The target is a glycoside hydrolase family 104 protein from Pseudomonadota.

Target sequence: MARLTGISRNMSAFLDMIAISELGVALIRESDDGYNVLVGSTAAKPLLFRSYATHPDVYNRALNSDAAGAYQFMARYWPYYRDRLGLADFGPVSQDRWAIEMIRECGAVAAIEAGRITQAIGLCKSRWASLPGAGYGQHEHTAGYLVAAYQGAGGVMA

Starting minibinder sequence: SEERERARKEYKRLYKEALGLKKKLEREGKLSPAEAAARRRAIAKLKKIKRDYFPHVPGLKIDV

A model of the two together, with the target as the first chain:
């Protein structure tokens, strides 16, 4: 699960919740904790990239997506976040740093640190399509399921 | 923004339409020419809206 050190217990658990939301627990187990997952993967048929040197930029035409990693990052934004955050690679720690920056852009850090996780999910819902209330028409998890995932990862509720 | 919110609502509508046609195709083995054209148009619009308004959204997949 999350590998960046020096972040709060709640932030680490929120990252784990997002990875579970995007990939599911089974696929995370069948990969390098989700960090090497290409879009379109299932636990039965994982599609895994081999190098953390850069975002792999593998386009899946059937899904119209090149999402990759534990938080399913889009290739288009790799140069921007790489340069903004000074990322040396697309490894697990770099992915965690990228996801935290996206959470900060959603304005959710204070809510997470306070344990107001339903609020934090609501703030991030337009950023990750699998979150409840995202509203794109595709499958969304329930808030109860994701709060349980957050707590199971060691997150504290307010 | 209000424009982005309108785009998201339109995306949702088109996704539901395309998904319904995909499920009909799977169930019945074929679509009428009009239905097939409607599905192609919906998918094209979904790709455009995603590109223009939601290129940054992980997990957004056009699997219809």
């Amino acid at each position: 699960m999350a590998r960046l050190t020096g972040i709060s217990r709640n932030m680490s658990a929120f990252l784990d919740m997002i990875a579970i939301s995007e990939l599911g627990v089974a696929l995370i187990r069948e990969s390098d904790d989700g960090y090497n997952v290409l879009v379109g993967s299932t636990a039965a048929k994982p599609l895994l990239f081999r190098s953390y040197a850069t975002h792999p930029d593998v386009y899946n035409r059937a899904l119209n997506s090149d999402a990759a990693g534990a938080y399913q990052f889009m290739a288009r934004y790799w140069p921007y976040y790489r340069d903004r955050l000074g990322l040396a690679d697309f490894g697990p720690v770099s992915q965690d740093r990228w996801a935290i920056e996206m959470i900060r852009e959603c304005g959710a850090v204070a809510a997470i640190e306070a344990g107001r996780i339903t609020q934090a999910i609501g703030l991030c819902k337009s950023r990750w399509a699998s979150l409840p209330g995202a509203g794109y028409g595709q499958h969304e998890h329930t808030a109860g399921y994701l709060v349980a995932a957050y707590q199971g990862a060691g997150g504290v509720m307010a | 923004s209000e424009e982005r919110e309108r785009a998201r609502k339109e995306y949702k509508r088109l996704y539901k339409e395309a998904l319904g046609l995909k499920k009909k195709l799977e169930r019945e083995g074929k679509l009428s020419p009009a239905e097939a054209a409607a599905r192609r148009r919906a998918i094209a619009k979904l790709k455009k809206i995603k590109r223009d308004y939601f290129p940054h959204v992980p997990g957004l997949k056009i699997d219809v």

All structures and binding changes described here are computational predictions, not experimental observations.

Trial 1 applies Y11L/H56Y to the starting design, and predicted binding is far weaker. Binder Tyr11, in the first helix, originally rests against target Tyr136, while His56, in the binder's C-terminal loop, meets target Tyr77 and Arg127. The variant has no reliable pose, so losing a ring at one site and enlarging a ring at the other both remain possible causes. The starting design remains the current lead.

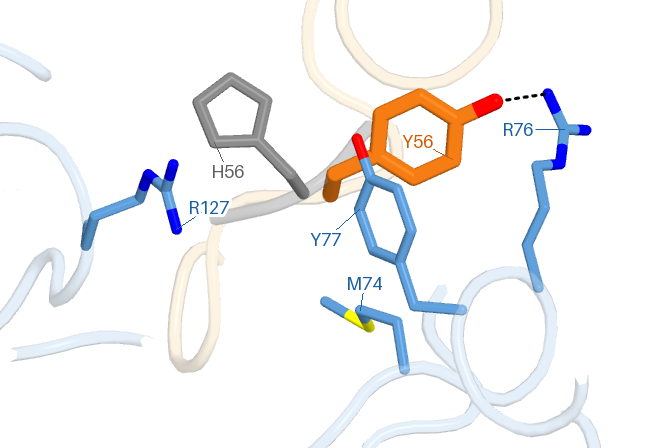
H56Y beside target Tyr77 and Arg127, with the old side chain in gray, the new one in orange and target residues in blue. In every panel, a dashed line is a polar contact in that particular model; some don't hold up in repeat predictions, and the text doesn't count them.

Trial 2, Y11S/L60Q, is predicted to bind far worse. In the current lead, Tyr11 and loop residue Leu60 both touch target Tyr136, and the leucine also reaches target Ala129. The variant cannot be placed with confidence; a small hydroxyl and a polar amide probably offer too little nonpolar surface for this patch.

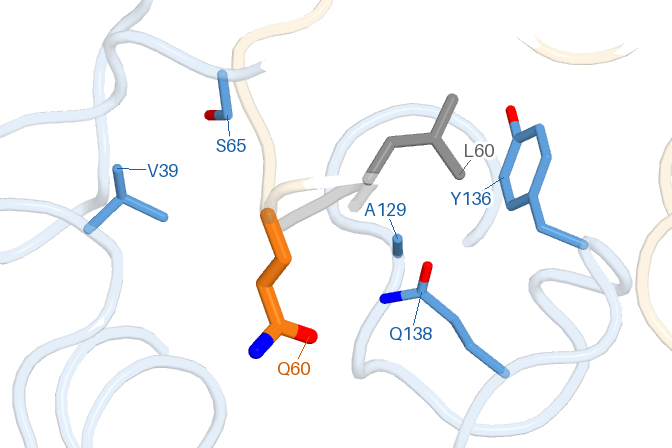
L60Q overlaid on the earlier pose, near target Ala129, Tyr136 and Gln138.

In trial 3, K50D/I62V is predicted to be severely damaging. Lys50, in the binder's second helix, hydrogen-bonds to the backbone and side chain of target Asn64, which binder Ile62 also touches. Aspartate cannot donate those bonds and valine has less reach, which may explain why no clear binding pose emerges.

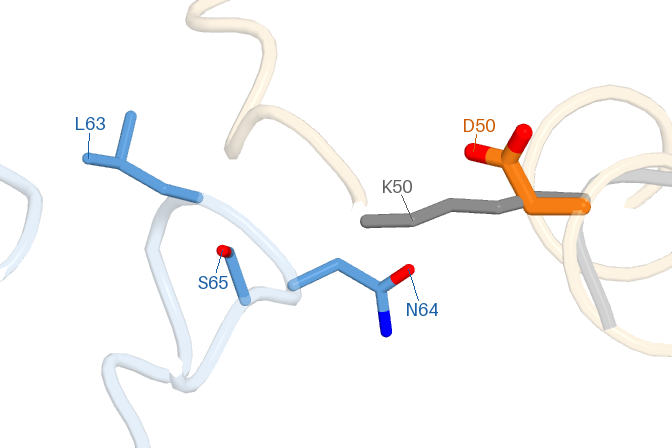
K50D overlaid on the earlier pose, near target Leu63, Asn64 and Ser65.

Trial 4 makes Y11F/D63Q, with much weaker predicted binding. Phenylalanine retains the ring that meets target Tyr136, and Asp63, near the binder's C-terminus, only grazes target Leu63. These contacts do not explain why the variant lacks a dependable pose.

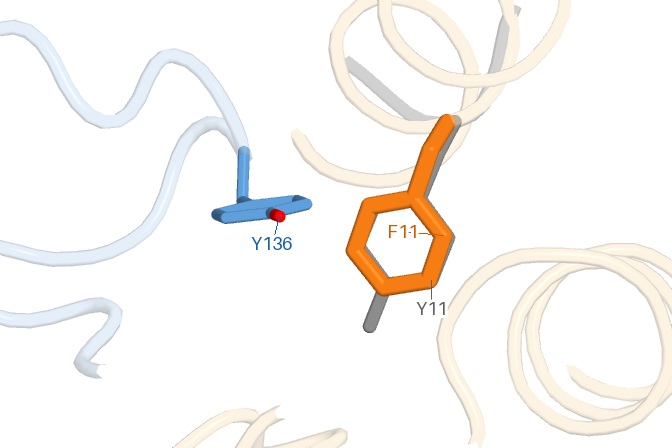
Y11F beside target Tyr136.

Trial 5, Y11F/K12E, is predicted to bind worse. Both first-helix positions lie against target Tyr136 before and after, so the contacts offer no explanation. Reversing the charge at binder position 12 may be unfavorable, but its effect cannot be separated from removal of the neighboring hydroxyl.

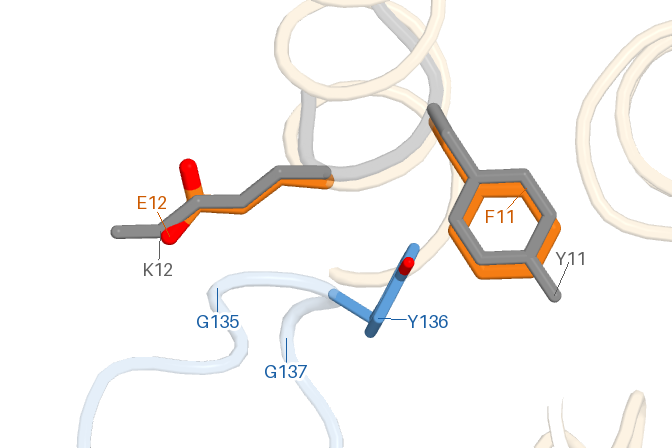
Y11F/K12E beside target Gly135, Tyr136 and Gly137.

With Y15Q/K61A in trial 6, predicted binding is far weaker. Tyr15, in the binder's first helix, covers target Gly137 and Gln138. Binder Lys61 lies against target Val39 and Leu63, with its backbone bonded to target Gln138. The variant's placement is uncertain. Alanine could still supply the backbone bond, so lost packing from the ring or the long lysine chain seems the likelier cost.

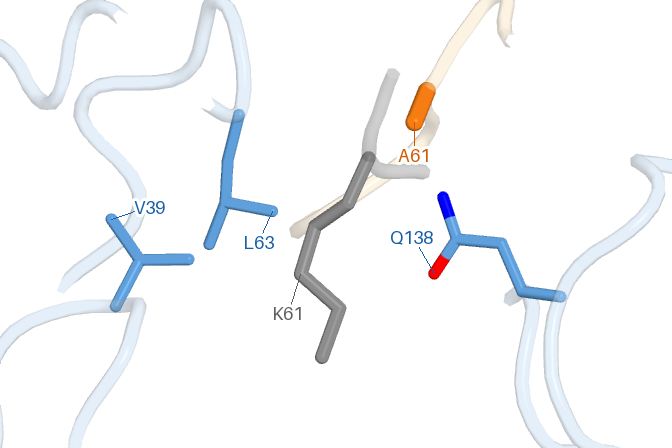
K61A beside target Val39, Leu63 and Gln138.

Trial 7 introduces F54Y/V57F, which is predicted to be highly damaging. Binder loop residues Phe54 and Val57 both contact target Tyr136, and the valine also meets target Ala129. No convincing pose remains. A phenyl ring may crowd the valine's site, though the added hydroxyl at binder position 54 could also contribute.

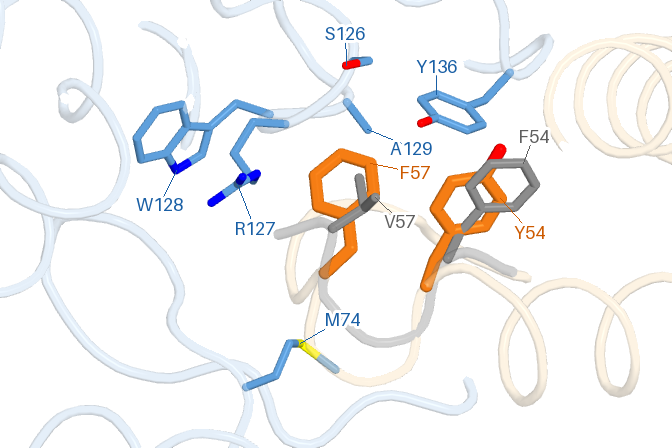
F54Y/V57F overlaid on the earlier pose, near target Trp128, Ala129 and Tyr136.

Trial 8, R51W/V57L, is predicted to bind much worse. Arg51, in the binder's second helix, only brushes target Arg76, whereas binder Val57 sits against target Ala129 and Tyr136. Even leucine may be the wrong shape for that site, but without a reliable pose the bulky tryptophan cannot be ruled out.

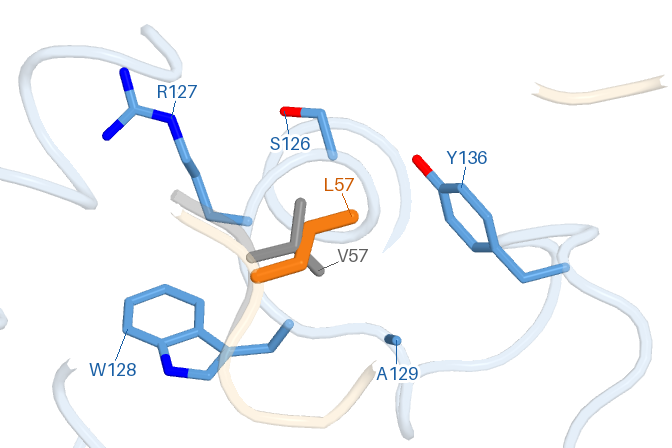
V57L beside target Trp128, Ala129 and Tyr136.

Trial 9 makes Y11F/P58A, and predicted binding is stronger. Binder Phe11 keeps the contact with target Tyr136. In the loop, Pro58 touches target Gln72, Met102 and Trp128; alanine retains only the last of these, keeps the backbone hydrogen bond with target Ala129 and adds another with target Arg127. Unlike proline, alanine has a backbone NH to donate, which plausibly helps the two main chains pair. Elsewhere, binder Pro55 stops packing against target Tyr77, and binder Gly59 loses its bond to target Glu22. Both edits pass into the current lead.

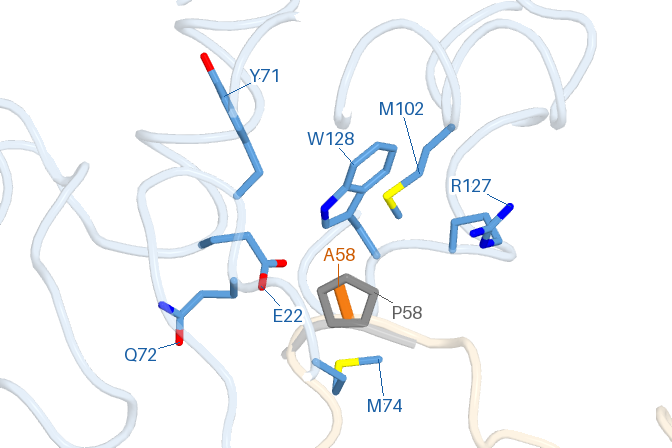
P58A among target Gln72, Met102, Arg127 and Trp128.

In trial 10, K16Q/P55V is predicted to be advantageous. Lys16, in the binder's first helix, has no consistent partner in the current lead, whereas glutamine hydrogen-bonds to the backbone of target Gly137. Binder position 55 trades a backbone bond to target Tyr77 for valine packing against target Arg76 and Tyr77, and binder Lys12 now reaches target Gly135. Either the amide or the branched nonpolar side chain could account for the gain, and both are carried forward.

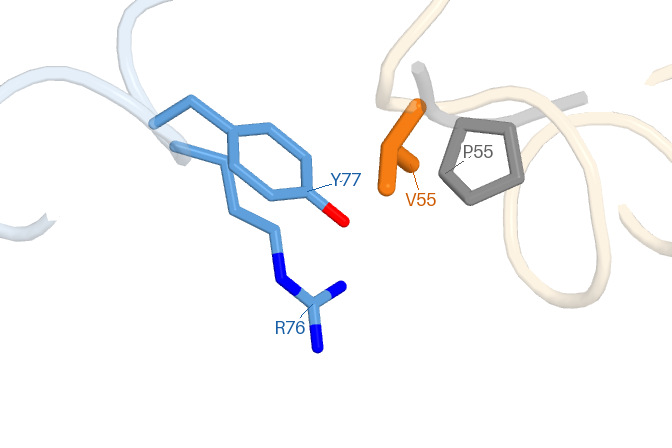
P55V beside target Arg76 and Tyr77.

Trial 11, Q16D/V57Y, is predicted to bind far worse. Aspartate cannot donate the bond that binder Gln16 makes to target Gly137, and tyrosine is probably too large for the valine's place against target Ala129 and Tyr136. Either could explain the absence of a well-defined pose.

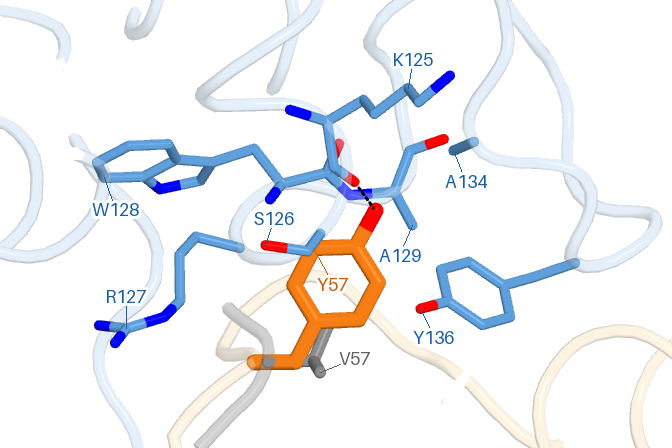
V57Y beside target Ser126, Ala129 and Tyr136.

Trial 12 brings F11E/V57S and much weaker predicted binding. Both original binder side chains present nonpolar surface to target Tyr136. The variant has no trustworthy placement, perhaps because a carboxylate and a small hydroxyl are poor substitutes around that ring.

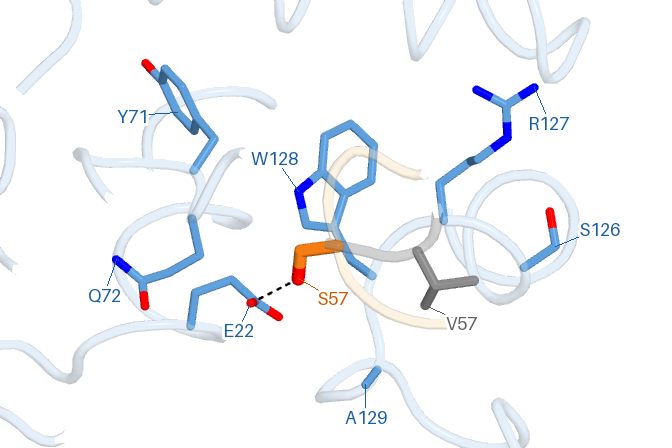
V57S beside target Ser126, Arg127, Trp128 and Ala129.

In trial 13, Y15L/L60D is predicted to be severely damaging. The binder loses the flat ring covering target Gly137 and Gln138, and gains a charge where Leu60 meets target Ala129 and Tyr136. Burying aspartate there is likely costly, although the pose is too uncertain to show it.

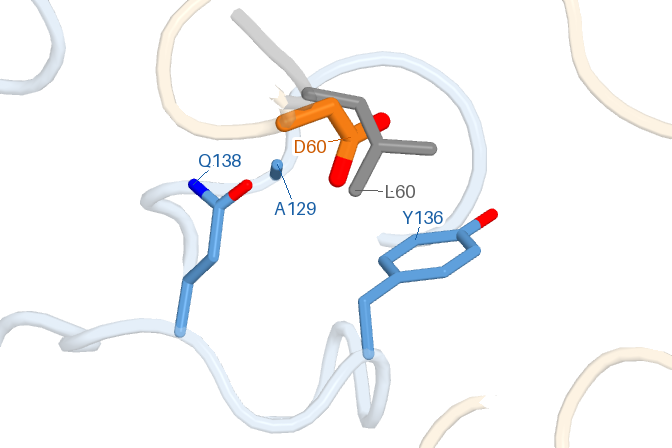
L60D overlaid on the earlier pose, near target Ala129, Tyr136 and Gln138.

Trial 14, K12Q/D63N, is predicted to bind better. Binder Gln12 preserves the lysine's contacts with target Gly135 and Tyr136. Binder Asn63 settles against target Leu63, which the aspartate only skims, and the backbone of binder Leu60 gains a bond to target Ser65. Both edits replace a charge with a neutral amide, which may be easier to bury partly. They join the current lead together.

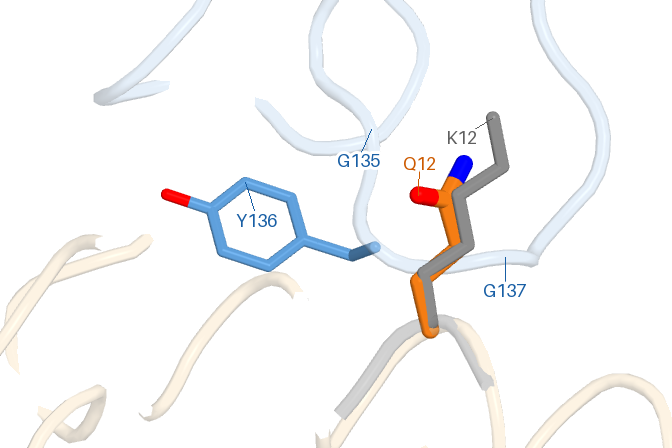
K12Q beside target Gly135, Tyr136 and Gly137.

With Y15F/V57T in trial 15, predicted binding is far weaker. Both positions keep their packing, threonine adds hydrogen bonds to target Tyr136 and the Ser126 backbone, and binder Lys61 picks up target Val39. However, binder His56, Gly59 and Leu60 lose backbone bonds to target Arg127, Gln72 and Ser65, respectively. Satisfying the threonine hydroxyl may pull the loop out of alignment, though the hydroxyl removed from binder Tyr15 could matter too.

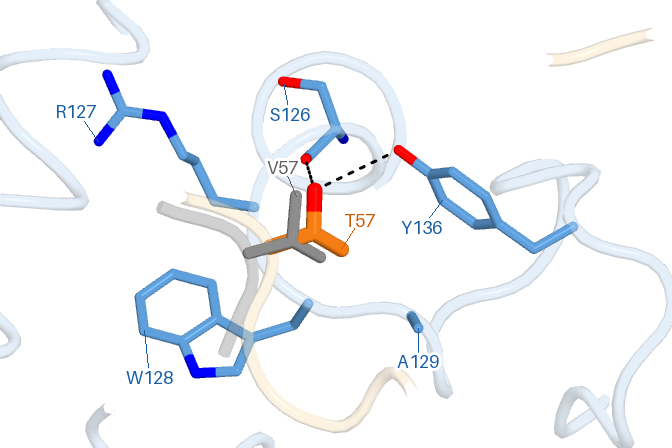
V57T beside target Ser126, Ala129 and Tyr136.

Trial 16, F11W/H56P, is predicted to be tolerated, leaving binding about the same. Binder Trp11 still meets target Tyr136 and adds a bond to its backbone. Binder Pro56 keeps the contact with target Tyr77 and the backbone bond to target Arg127, but packs against target Tyr81 in place of that arginine. Nearby, the bond to target Gly135 passes from binder Arg8 to Gln12, and both lose packing on that glycine. Gains and losses appear to cancel, and the current lead is unchanged.

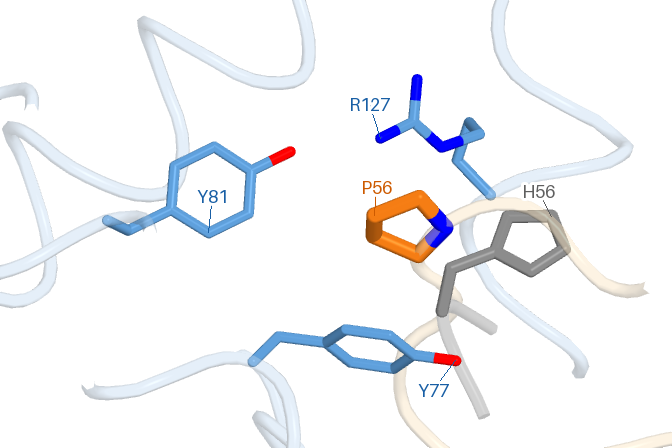
H56P beside target Tyr77, Tyr81 and Arg127.

Trial 17 makes R8L/Q12R and is predicted to bind worse. In the binder's first helix, Leu8 preserves packing on target Gly135 and Tyr136 but cannot reproduce arginine's hydrogen bond to the glycine backbone. Binder Arg12 hardly reaches those two residues, which glutamine contacts well. Either loss could be responsible.

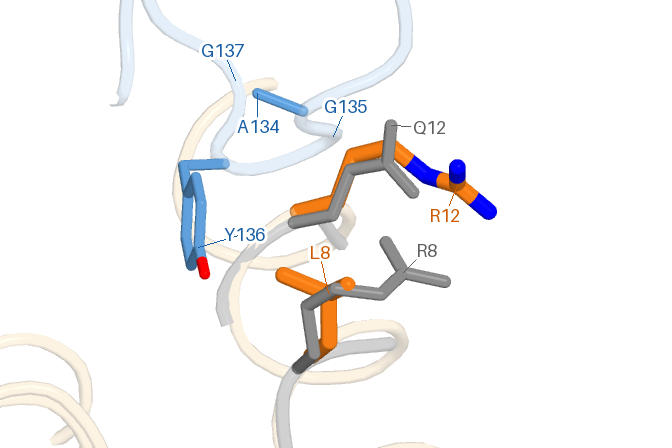
R8L/Q12R beside target Gly135, Tyr136 and Gly137.

In trial 18, Q12R/K61R gives much weaker predicted binding. Binder Arg12 here keeps the glutamine's contacts, while binder Arg61 shifts from target Leu63 to Val39 and retains its backbone bond to target Gln138. Binder Lys50 gains a bond to target Asn64, but binder Gln16, Gly59 and Leu60 lose theirs to target Gly137, Gln72 and Ser65. The larger side chains may disturb the fit well beyond their own sites.

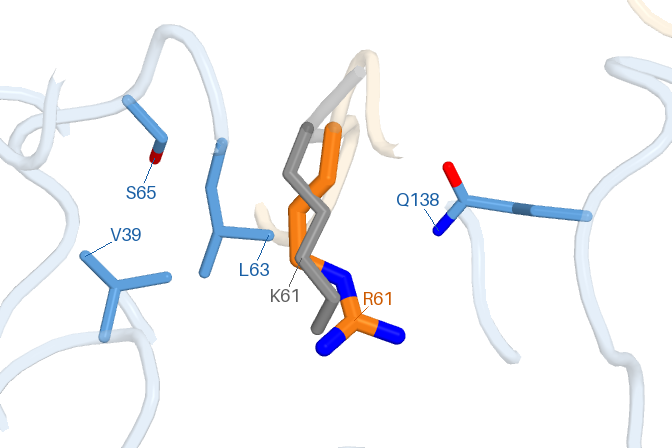
K61R beside target Val39, Leu63, Ser65 and Gln138.

The best design overall comes from trial 14. It carries Y11F/K12Q/K16Q/P55V/P58A/D63N and is predicted to bind far better than the starting design, with a confidently modelled interface.

Final sequence: SEERERARKEFQRLYQEALGLKKKLEREGKLSPAEAAARRRAIAKLKKIKRDYFVHVAGLKINV

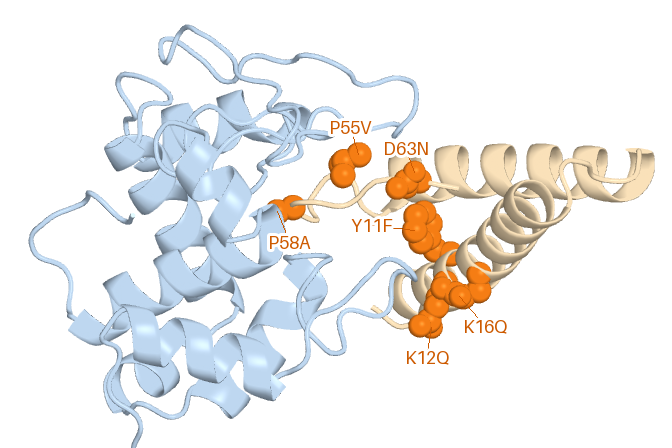
The whole final complex, with the target in pale blue, the binder in pale orange and side chains that differ from the start as orange spheres.

The predictions favor a binder that surrounds target Tyr136 with nonpolar side chains and anchors its loop through backbone hydrogen bonds. Because every trial pairs two edits, individual preferences are inferences. Around that tyrosine, keep an aromatic ring at binder position 11, along with Phe54, Val57 and Leu60. Along target Gly135 to Gln138, the favored binder helix offers hydrogen-bond donors in Arg8 and Gln16, a neutral amide in Gln12 and the ring of Tyr15.

In the binder loop, the predictions favor compact, nonpolar Val55 and Ala58, neutral Asn63, and backbone bonds from positions 56 and 58 to 62. Position 56 accepts histidine or, alongside Trp11, proline. Binder Lys47, Lys50, Lys61 and Ile62 hold the edge formed by target Leu63 and Asn64.

Avoid replacing binder Val57, since every variant with a larger or more polar residue there is predicted to bind far worse. Polar residues at binder position 60, glutamate or arginine at 12, and aspartate at 16 or 50 also appear only in variants with weaker predicted binding. Be wary of any new side-chain contact that costs the loop several of its backbone bonds.